User: What chemical problem does a binder face on this DUF6314 family protein from Labrys?

Model: The site is built largely from β-strands and mixes greasy side chains with charged ones. A binder has to cover the nonpolar patches without stranding polar groups away from water. Nothing here has been assayed: the structures and all effects on binding are a model's predictions.

User: Here is the target: MWLRHAMLPALDGRWSLDRSVDDIASGKPMAAMQGTATFTLGTAGEAIYAEHATLALEGGPAMPATRHYFYRQEEDGLAIFFDEACSQLFHRLILEEGESGLVGADLHLCAPDRYDSRYEFRSDGSFAVVHVVEGPRKSYVSRTSYLR

And the starting minibinder, of 72 residues: MKDFTIKLKQKDGKPPVSIKFTKEELEELKKKLSKEELKEFIRQAILIMENGSEELSKEFEKQMKEFDKLLK

Predicted starting complex, target first:
Amino acid sequence: MWLRHAMLPALDGRWSLDRSVDDIASGKPMAAMQGTATFTLGTAGEAIYAEHATLALEGGPAMPATRHYFYRQEEDGLAIFFDEACSQLFHRLILEEGESGLVGADLHLCAPDRYDSRYEFRSDGSFAVVHVVEGPRKSYVSRTSYLR
Amino acid sequence: MKDFTIKLKQKDGKPPVSIKFTKEELEELKKKLSKEELKEFIRQAILIMENGSEELSKEFEKQMKEFDKLLK
């Protein structure tokens, strides 16, 4: 069960990660990723998100890739930051009830790129994230499913 | 040829982006791709992992110059 004011305890721990990246214009696959993501709870309503996955580019090899985000619990959702000091915001999500769980969306502008994102925390205990990314050098949709 | 790691540190506390190629993977890619195709392949991998930072773009170009030396 997801509670918008207490998301981090429910996120804490290890998750199986599956991600697809597709080109927007053609709809063709660009990359796939499989691996793990972990949330490590801190002491003051924060958590460190770490992913360790194998990135397989279309037509190329698989390679290890890692990435981190820093989550903060807010009264009505989550704030997600690039840095541990939580000074560089990626997304701020207000989580609302949908048909099958909690949903939040946010637009992050990092000129010249746009990250139009949707997070769904599903009633079955899984969650998913979609990023629609557009910029001069980027034009793709990233879809990630998290299970445990 | 040795393993090659691109590690892009970002300023102001943004998390690093890291992509590693083993020796075996690099040799396999060189058989399939021209030098320019391989550089573009790596560029796409980084673009998928980064979050649109201009600092990452400058660091990327620097890392690609070092990678270009490795391809010789």

Each round makes one substitution in the binder, working from the best design so far. Does Leu47→Asn do anything to binding at all?

Model: Yes, it is predicted to strengthen it, and Asn47 is carried forward. The starting design has no reliably modelled placement on the target. With Asn47 in its second helix, the binder settles, resting this residue against target Lys138 and hydrogen-bonding through its backbone to target Tyr140. A polar residue may suit a lysine neighbour better than leucine does, though there are no earlier contacts to compare.

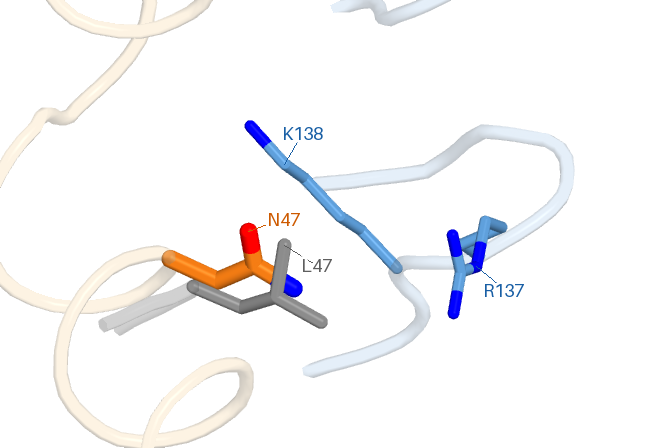
Leu47→Asn, with the old side chain in gray, the new one in orange, and target residues Arg137 and Lys138 in blue. Each close-up shows one of several predicted models, with close polar atoms joined by dashes; the text goes by what most predictions agree on, which may be fewer bonds.

User: True or false: the Ser53→Asn variant binds less tightly than the best design so far.

Model: False; it is predicted to bind more tightly, so Asn53 stays. Both residues lie against target Phe82 from a binder loop. The larger amide may fit the ring better while remaining polar, but the contacts show no clear cause.

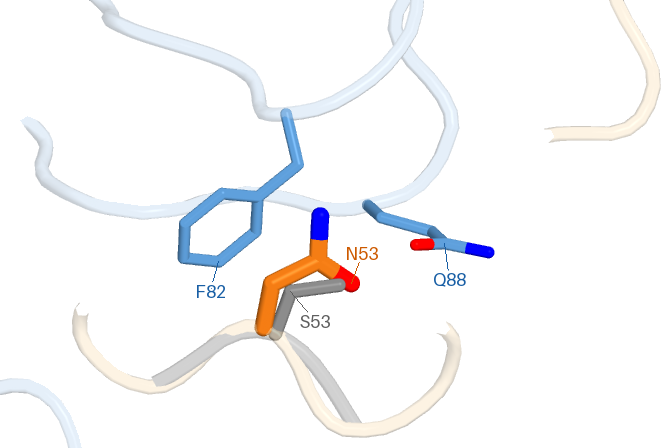
Ser53→Asn, shown with target Phe82 and Gln88.

User: Is the binder improved by Gly52→Glu?

Model: It appears not; predicted binding worsens sharply. The backbone of Gly52, in the same loop, hydrogen-bonds to target His108 and Tyr115, whereas the variant cannot be placed with any certainty. Glycine probably permits a close approach or a backbone shape that glutamate cannot match.

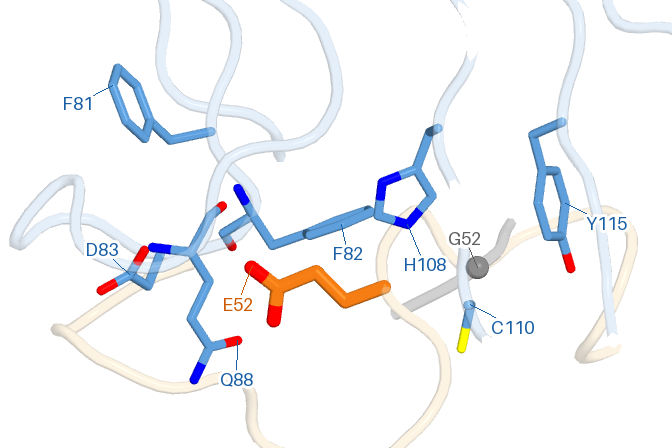
Gly52→Glu, laid onto the earlier design's pose, with target residues including Phe82, His108 and Tyr115.

User: Does Ala45→Glu affect binding?

Model: Yes, the model has it weakening. Ala45, in the second helix, only grazes target Leu55, Leu57 and Met63. Glutamate presses against the leucines, and binder Met49 also reaches target Leu55. The likely cost is a charge lodged in a greasy patch, which the added contact does not repay.

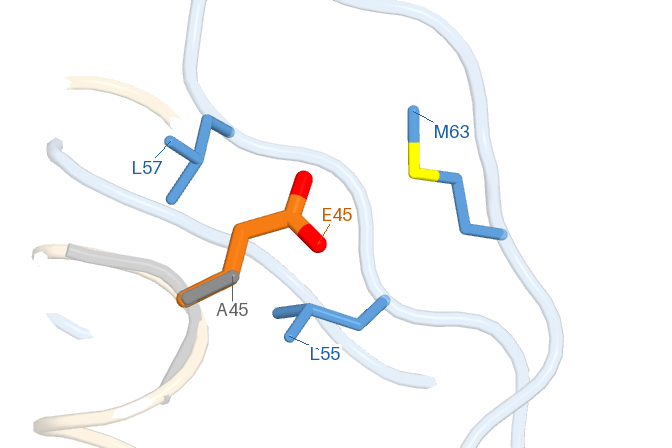
Ala45→Glu, shown with target Leu55, Leu57 and Met63.

User: True or false: Met49→Ile loosens binding.

Model: True, as predicted. From the second helix, Met49 lies across target Met33, Ala65, Thr66 and Arg67, with a backbone hydrogen bond to Arg67. Isoleucine keeps that bond and adds target Leu55, but no longer nestles against Thr66 or Arg67. Binder Asn51 also trades target Phe90 for Arg67. A shorter, branched side chain seems a poorer fit, even though it is nonpolar.

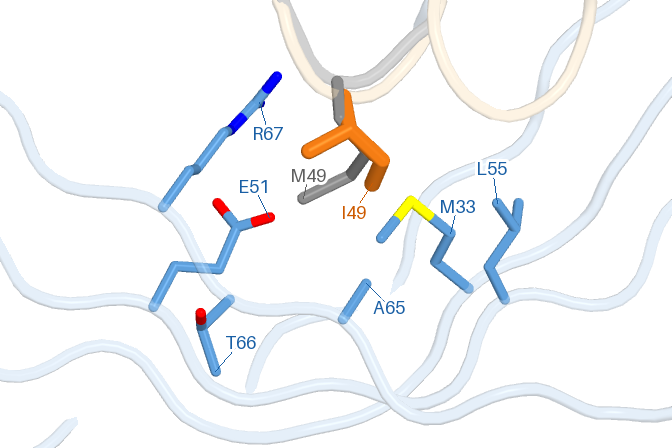
Ile in place of Met49, among target Met33, Leu55, Ala65, Thr66 and Arg67.

User: Does Asn53→Leu improve the binder?

Model: It appears not; modelled binding gets worse. Leucine still meets target Phe82, but the backbone of binder Ile48 loses its hydrogen bond to target Arg67. Asparagine outperforms both serine and leucine here, perhaps because it best supports the loop's shape.

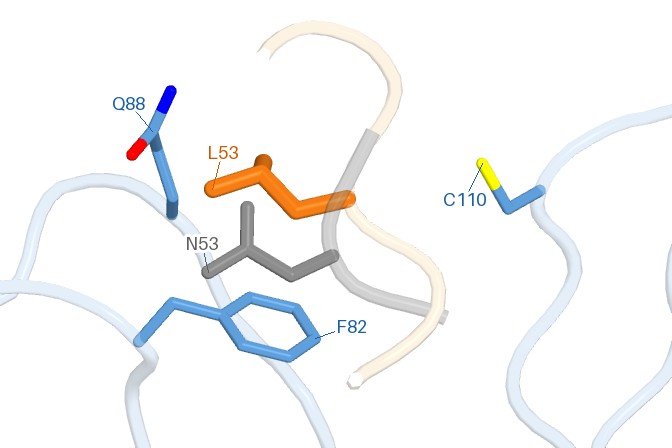
Asn53→Leu, shown with target Phe82, Gln88 and Cys110.

User: Does Pro16→Arg make any difference?

Model: Yes, it greatly strengthens predicted binding, and Arg16 is carried forward. Pro16, in the binder's second strand, pairs backbone to backbone with target His68. Arginine preserves that pairing, lies against target Phe70 and forms a salt bridge with target Glu84. Its long stem and charged tip plausibly suit an aromatic ring with an acid nearby, and removing proline may also help the strand.

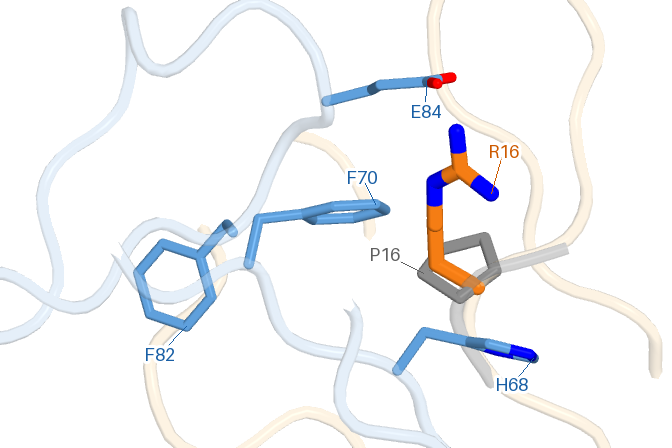
Pro16→Arg, shown with target His68, Phe70, Phe82 and Glu84.

User: True or false: the Glu55→Ile variant binds less tightly.

Model: False; computed binding is roughly equal, so Glu55 remains. This residue in the third helix hydrogen-bonds to target Gln88, while isoleucine simply leans on it. Either the bond is worth little or the new contact makes up for it.

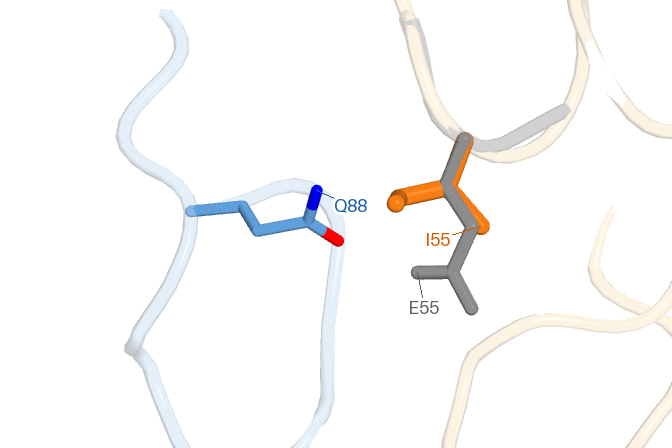
Glu55→Ile, shown with target Gln88.

User: Is the design improved by Asn47→Tyr?

Model: It appears not; the prediction hardly moves, and Asn47 stays. Both residues rest against target Lys138. Tyrosine restores the backbone hydrogen bond to target Tyr140, which the best design so far no longer shows, without a net gain. The position seems to accept polar-tipped side chains of quite different sizes.

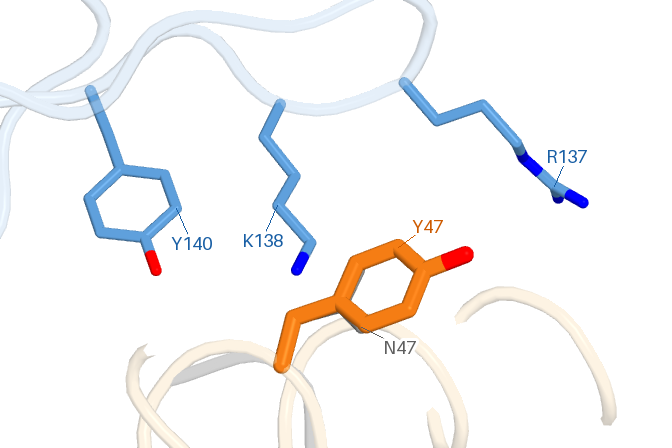
Asn47→Tyr, shown with target Arg137, Lys138 and Tyr140.

User: Does Met49→Arg do anything to binding?

Model: Yes, it is expected to weaken it severely. Arginine keeps much of methionine's contact, and adds a salt bridge to target Glu51 and a hydrogen bond to the backbone of target Thr66. However, its charge sits close to target Arg19 and Arg67. Binder Val17 also leaves Arg67, and binder Asn51 loses its hydrogen bond to target His131. Repulsion and a partly buried charge probably outweigh the new bonds.

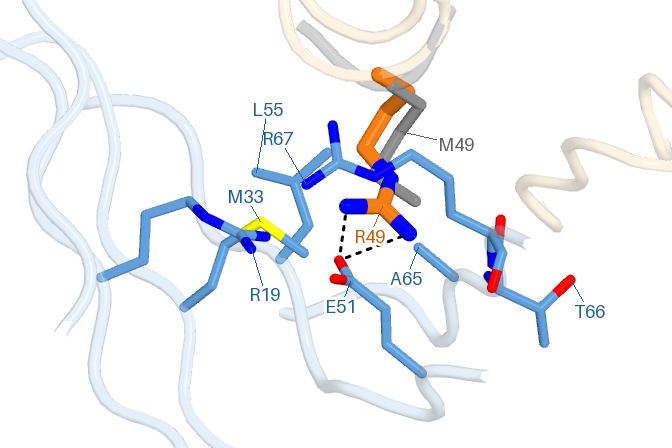
Met49→Arg, with target residues including Arg19, Met33, Glu51 and Arg67.

User: True or false: Lys20→Leu makes for looser binding.

Model: False; the two are predicted to bind about equally, and Lys20 is retained. In the second strand, either residue pairs its backbone with target Pro64 and lies against that ring. The lysine's charge seems dispensable.

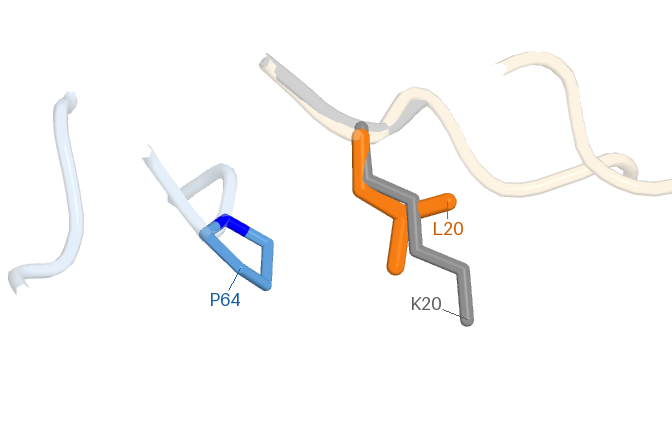
Lys20→Leu, shown with target Pro64.

User: Is Lys20→His an improvement?

Model: It appears not; modelled binding is essentially unchanged. Histidine repeats lysine's backbone pairing and contact with target Pro64, and its ring finds no further partner.

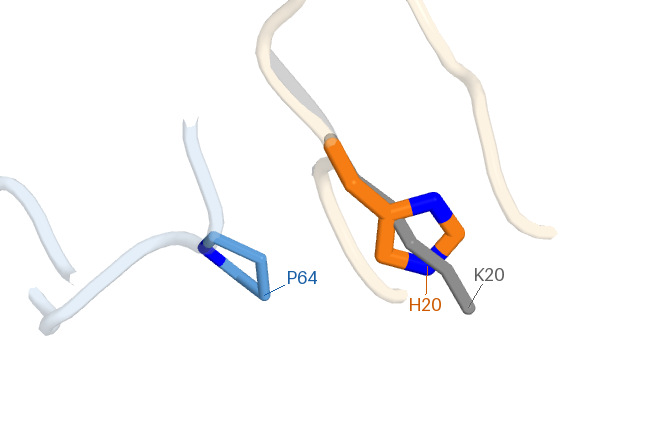
Lys20→His, shown with target Pro64.

User: Does Val17→Tyr change binding?

Model: Yes, the model predicts a large loss. Val17, also in the second strand, sits against target Arg67, as does tyrosine. But hydrogen bonds vanish elsewhere, between binder Asn51 and target His131, and between binder Glu55 and target Gln88. The bulky ring may push the binder out of its close fit.

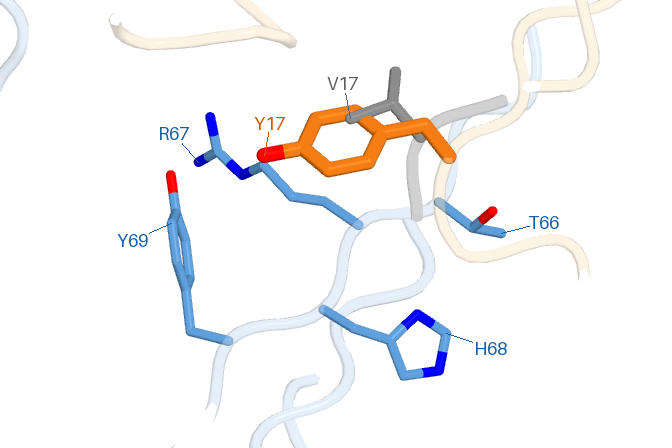
Val17→Tyr, shown with target Thr66, Arg67, His68 and Tyr69.

User: True or false: the Pro15→Asn variant holds the target less tightly.

Model: False; predicted binding is much the same, so Pro15 stays. From the loop before the second strand, proline just brushes target His68, and asparagine brushes His68 and Thr66. Such glancing contacts probably contribute little.

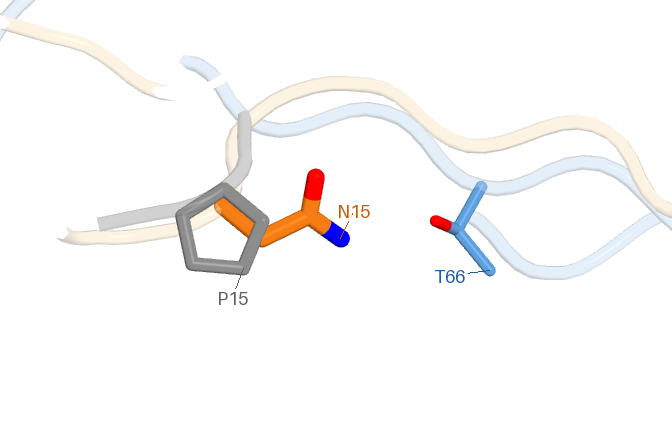
Pro15→Asn, shown with target Thr66.

User: Does the binder benefit from Gln44→Ala?

Model: Apparently not; computed binding holds steady, and Gln44 remains. In the second helix, glutamine lies against target Leu57, which alanine scarcely reaches. That contact appears to be expendable.

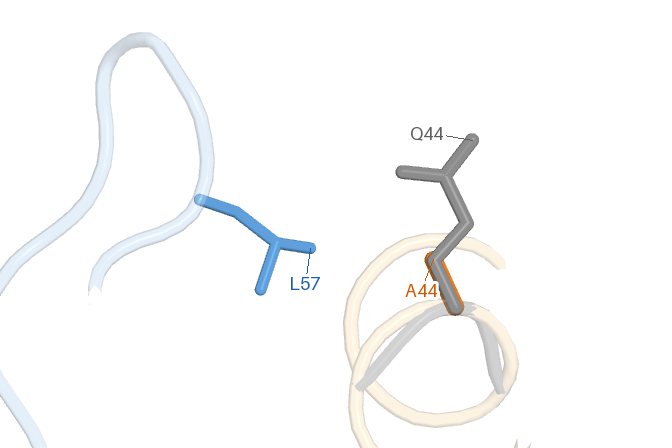
Gln44→Ala, shown with target Leu57.

User: Does Glu54→Ala do anything at all?

Model: Not really, it is neutral in the model, and Glu54 is kept. This third-helix glutamate rests on target Cys110, and alanine nearly loses touch with it. With no salt bridge to the target at stake, little seems to depend on the acid.

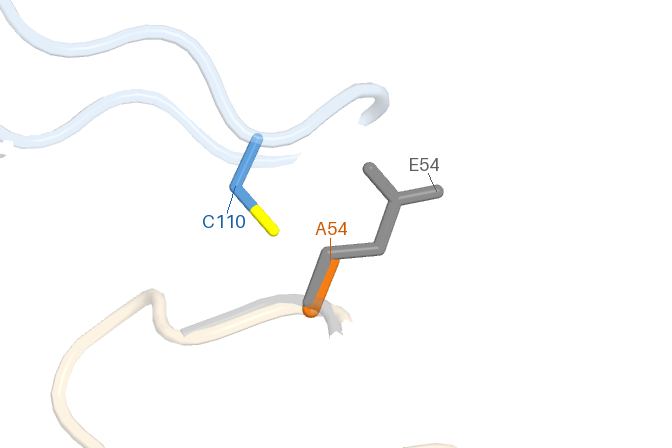
Glu54→Ala, shown with target Cys110.

User: True or false: Lys20→Met weakens binding.

Model: False; it is expected to be about level. Methionine offers a long, flexible chain without lysine's charge, and meets target Pro64 through both backbone and side chain, just as lysine does.

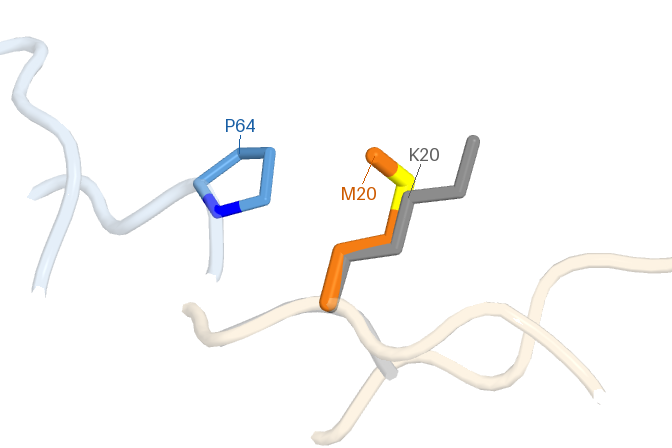
Lys20→Met, shown with target Pro64.

User: Is the binder improved by Lys20→Tyr?

Model: It appears not; predicted binding barely changes. Tyrosine also keeps the pairing and contact with target Pro64. Since charged, aliphatic and aromatic residues all fare alike, the backbone is probably what matters at this position.

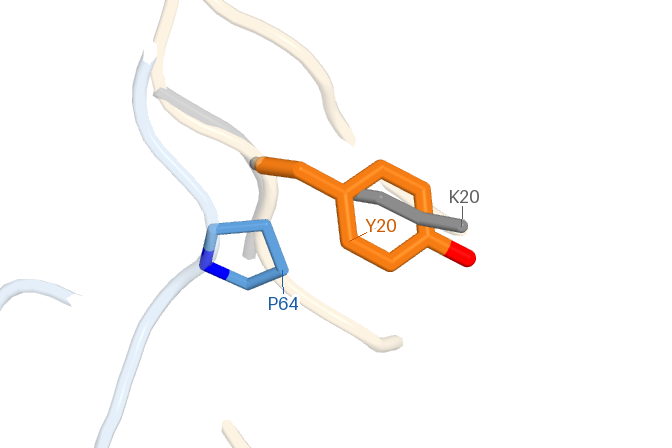
Lys20→Tyr, shown with target Pro64.

User: Does Met49→Asp have any effect on binding?

Model: Yes, it is predicted to weaken it greatly. Aspartate keeps the backbone hydrogen bond to target Arg67 and adds a salt bridge with it, but gives up methionine's snug fit against target Met33, Ala65, Thr66 and Arg67. Binder Arg43 gains contact with target Arg137, yet the binder's strand suffers: Arg16 loses its salt bridge to target Glu84, Val17 leaves target Arg67, and Ser18 loses a hydrogen bond to target Thr66. Together with isoleucine and arginine, this suggests that the spot needs a long, flexible, uncharged side chain.

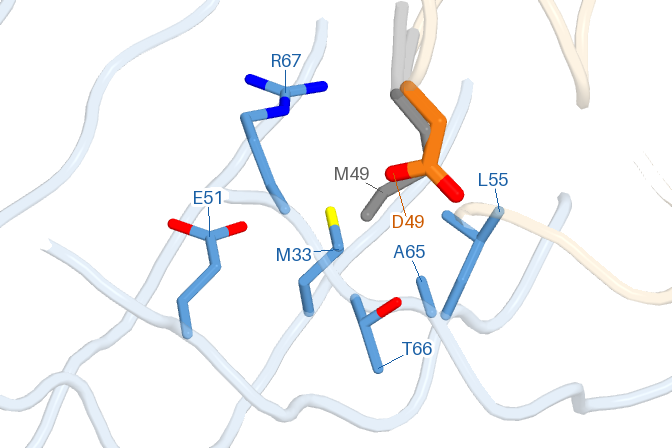
Met49→Asp, with target residues including Met33, Ala65, Thr66 and Arg67.

User: Which design comes out best overall?

Model: The one carrying Pro16→Arg, Leu47→Asn and Ser53→Asn. It is predicted to bind far better than the starting design, with a confidently modelled interface.

Its sequence is: MKDFTIKLKQKDGKPRVSIKFTKEELEELKKKLSKEELKEFIRQAINIMENGNEELSKEFEKQMKEFDKLLK

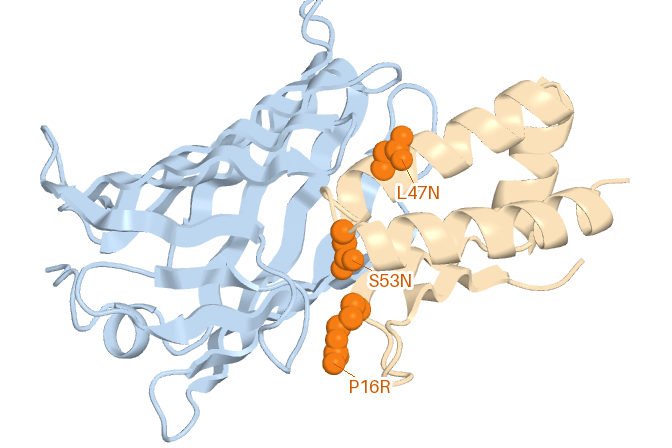
The whole final complex, with the target in pale blue, the binder in pale orange, and the side chains that differ from the start as orange spheres.

User: So what does this target want from a binder?

Model: The predictions favor a strand that pairs with target Pro64, Thr66 and His68, through binder positions 20, 18 and 16. Arginine suits position 16, where it reaches target Phe70 and Glu84, and compact valine suits 17. The side chain at 20 can vary widely.

In the second helix, they favor methionine at 49, a small uncharged residue at 45, and asparagine or tyrosine at 47. Binder Ile19, Phe21 and Phe41 cover target Met63, and Ile48 meets target Val21, though none of these was varied. In the following loop, the model prefers glycine at 52 and asparagine at 53, beside an Asn51 that hydrogen-bonds to target Tyr69 and His131. Positions 15, 44, 54 and 55 each tolerate the one substitution tried.

The predictions argue against a bulky ring at 17, glutamate at 45 or 52, leucine at 53, and branching or either charge at 49, even where that charge gains a salt bridge.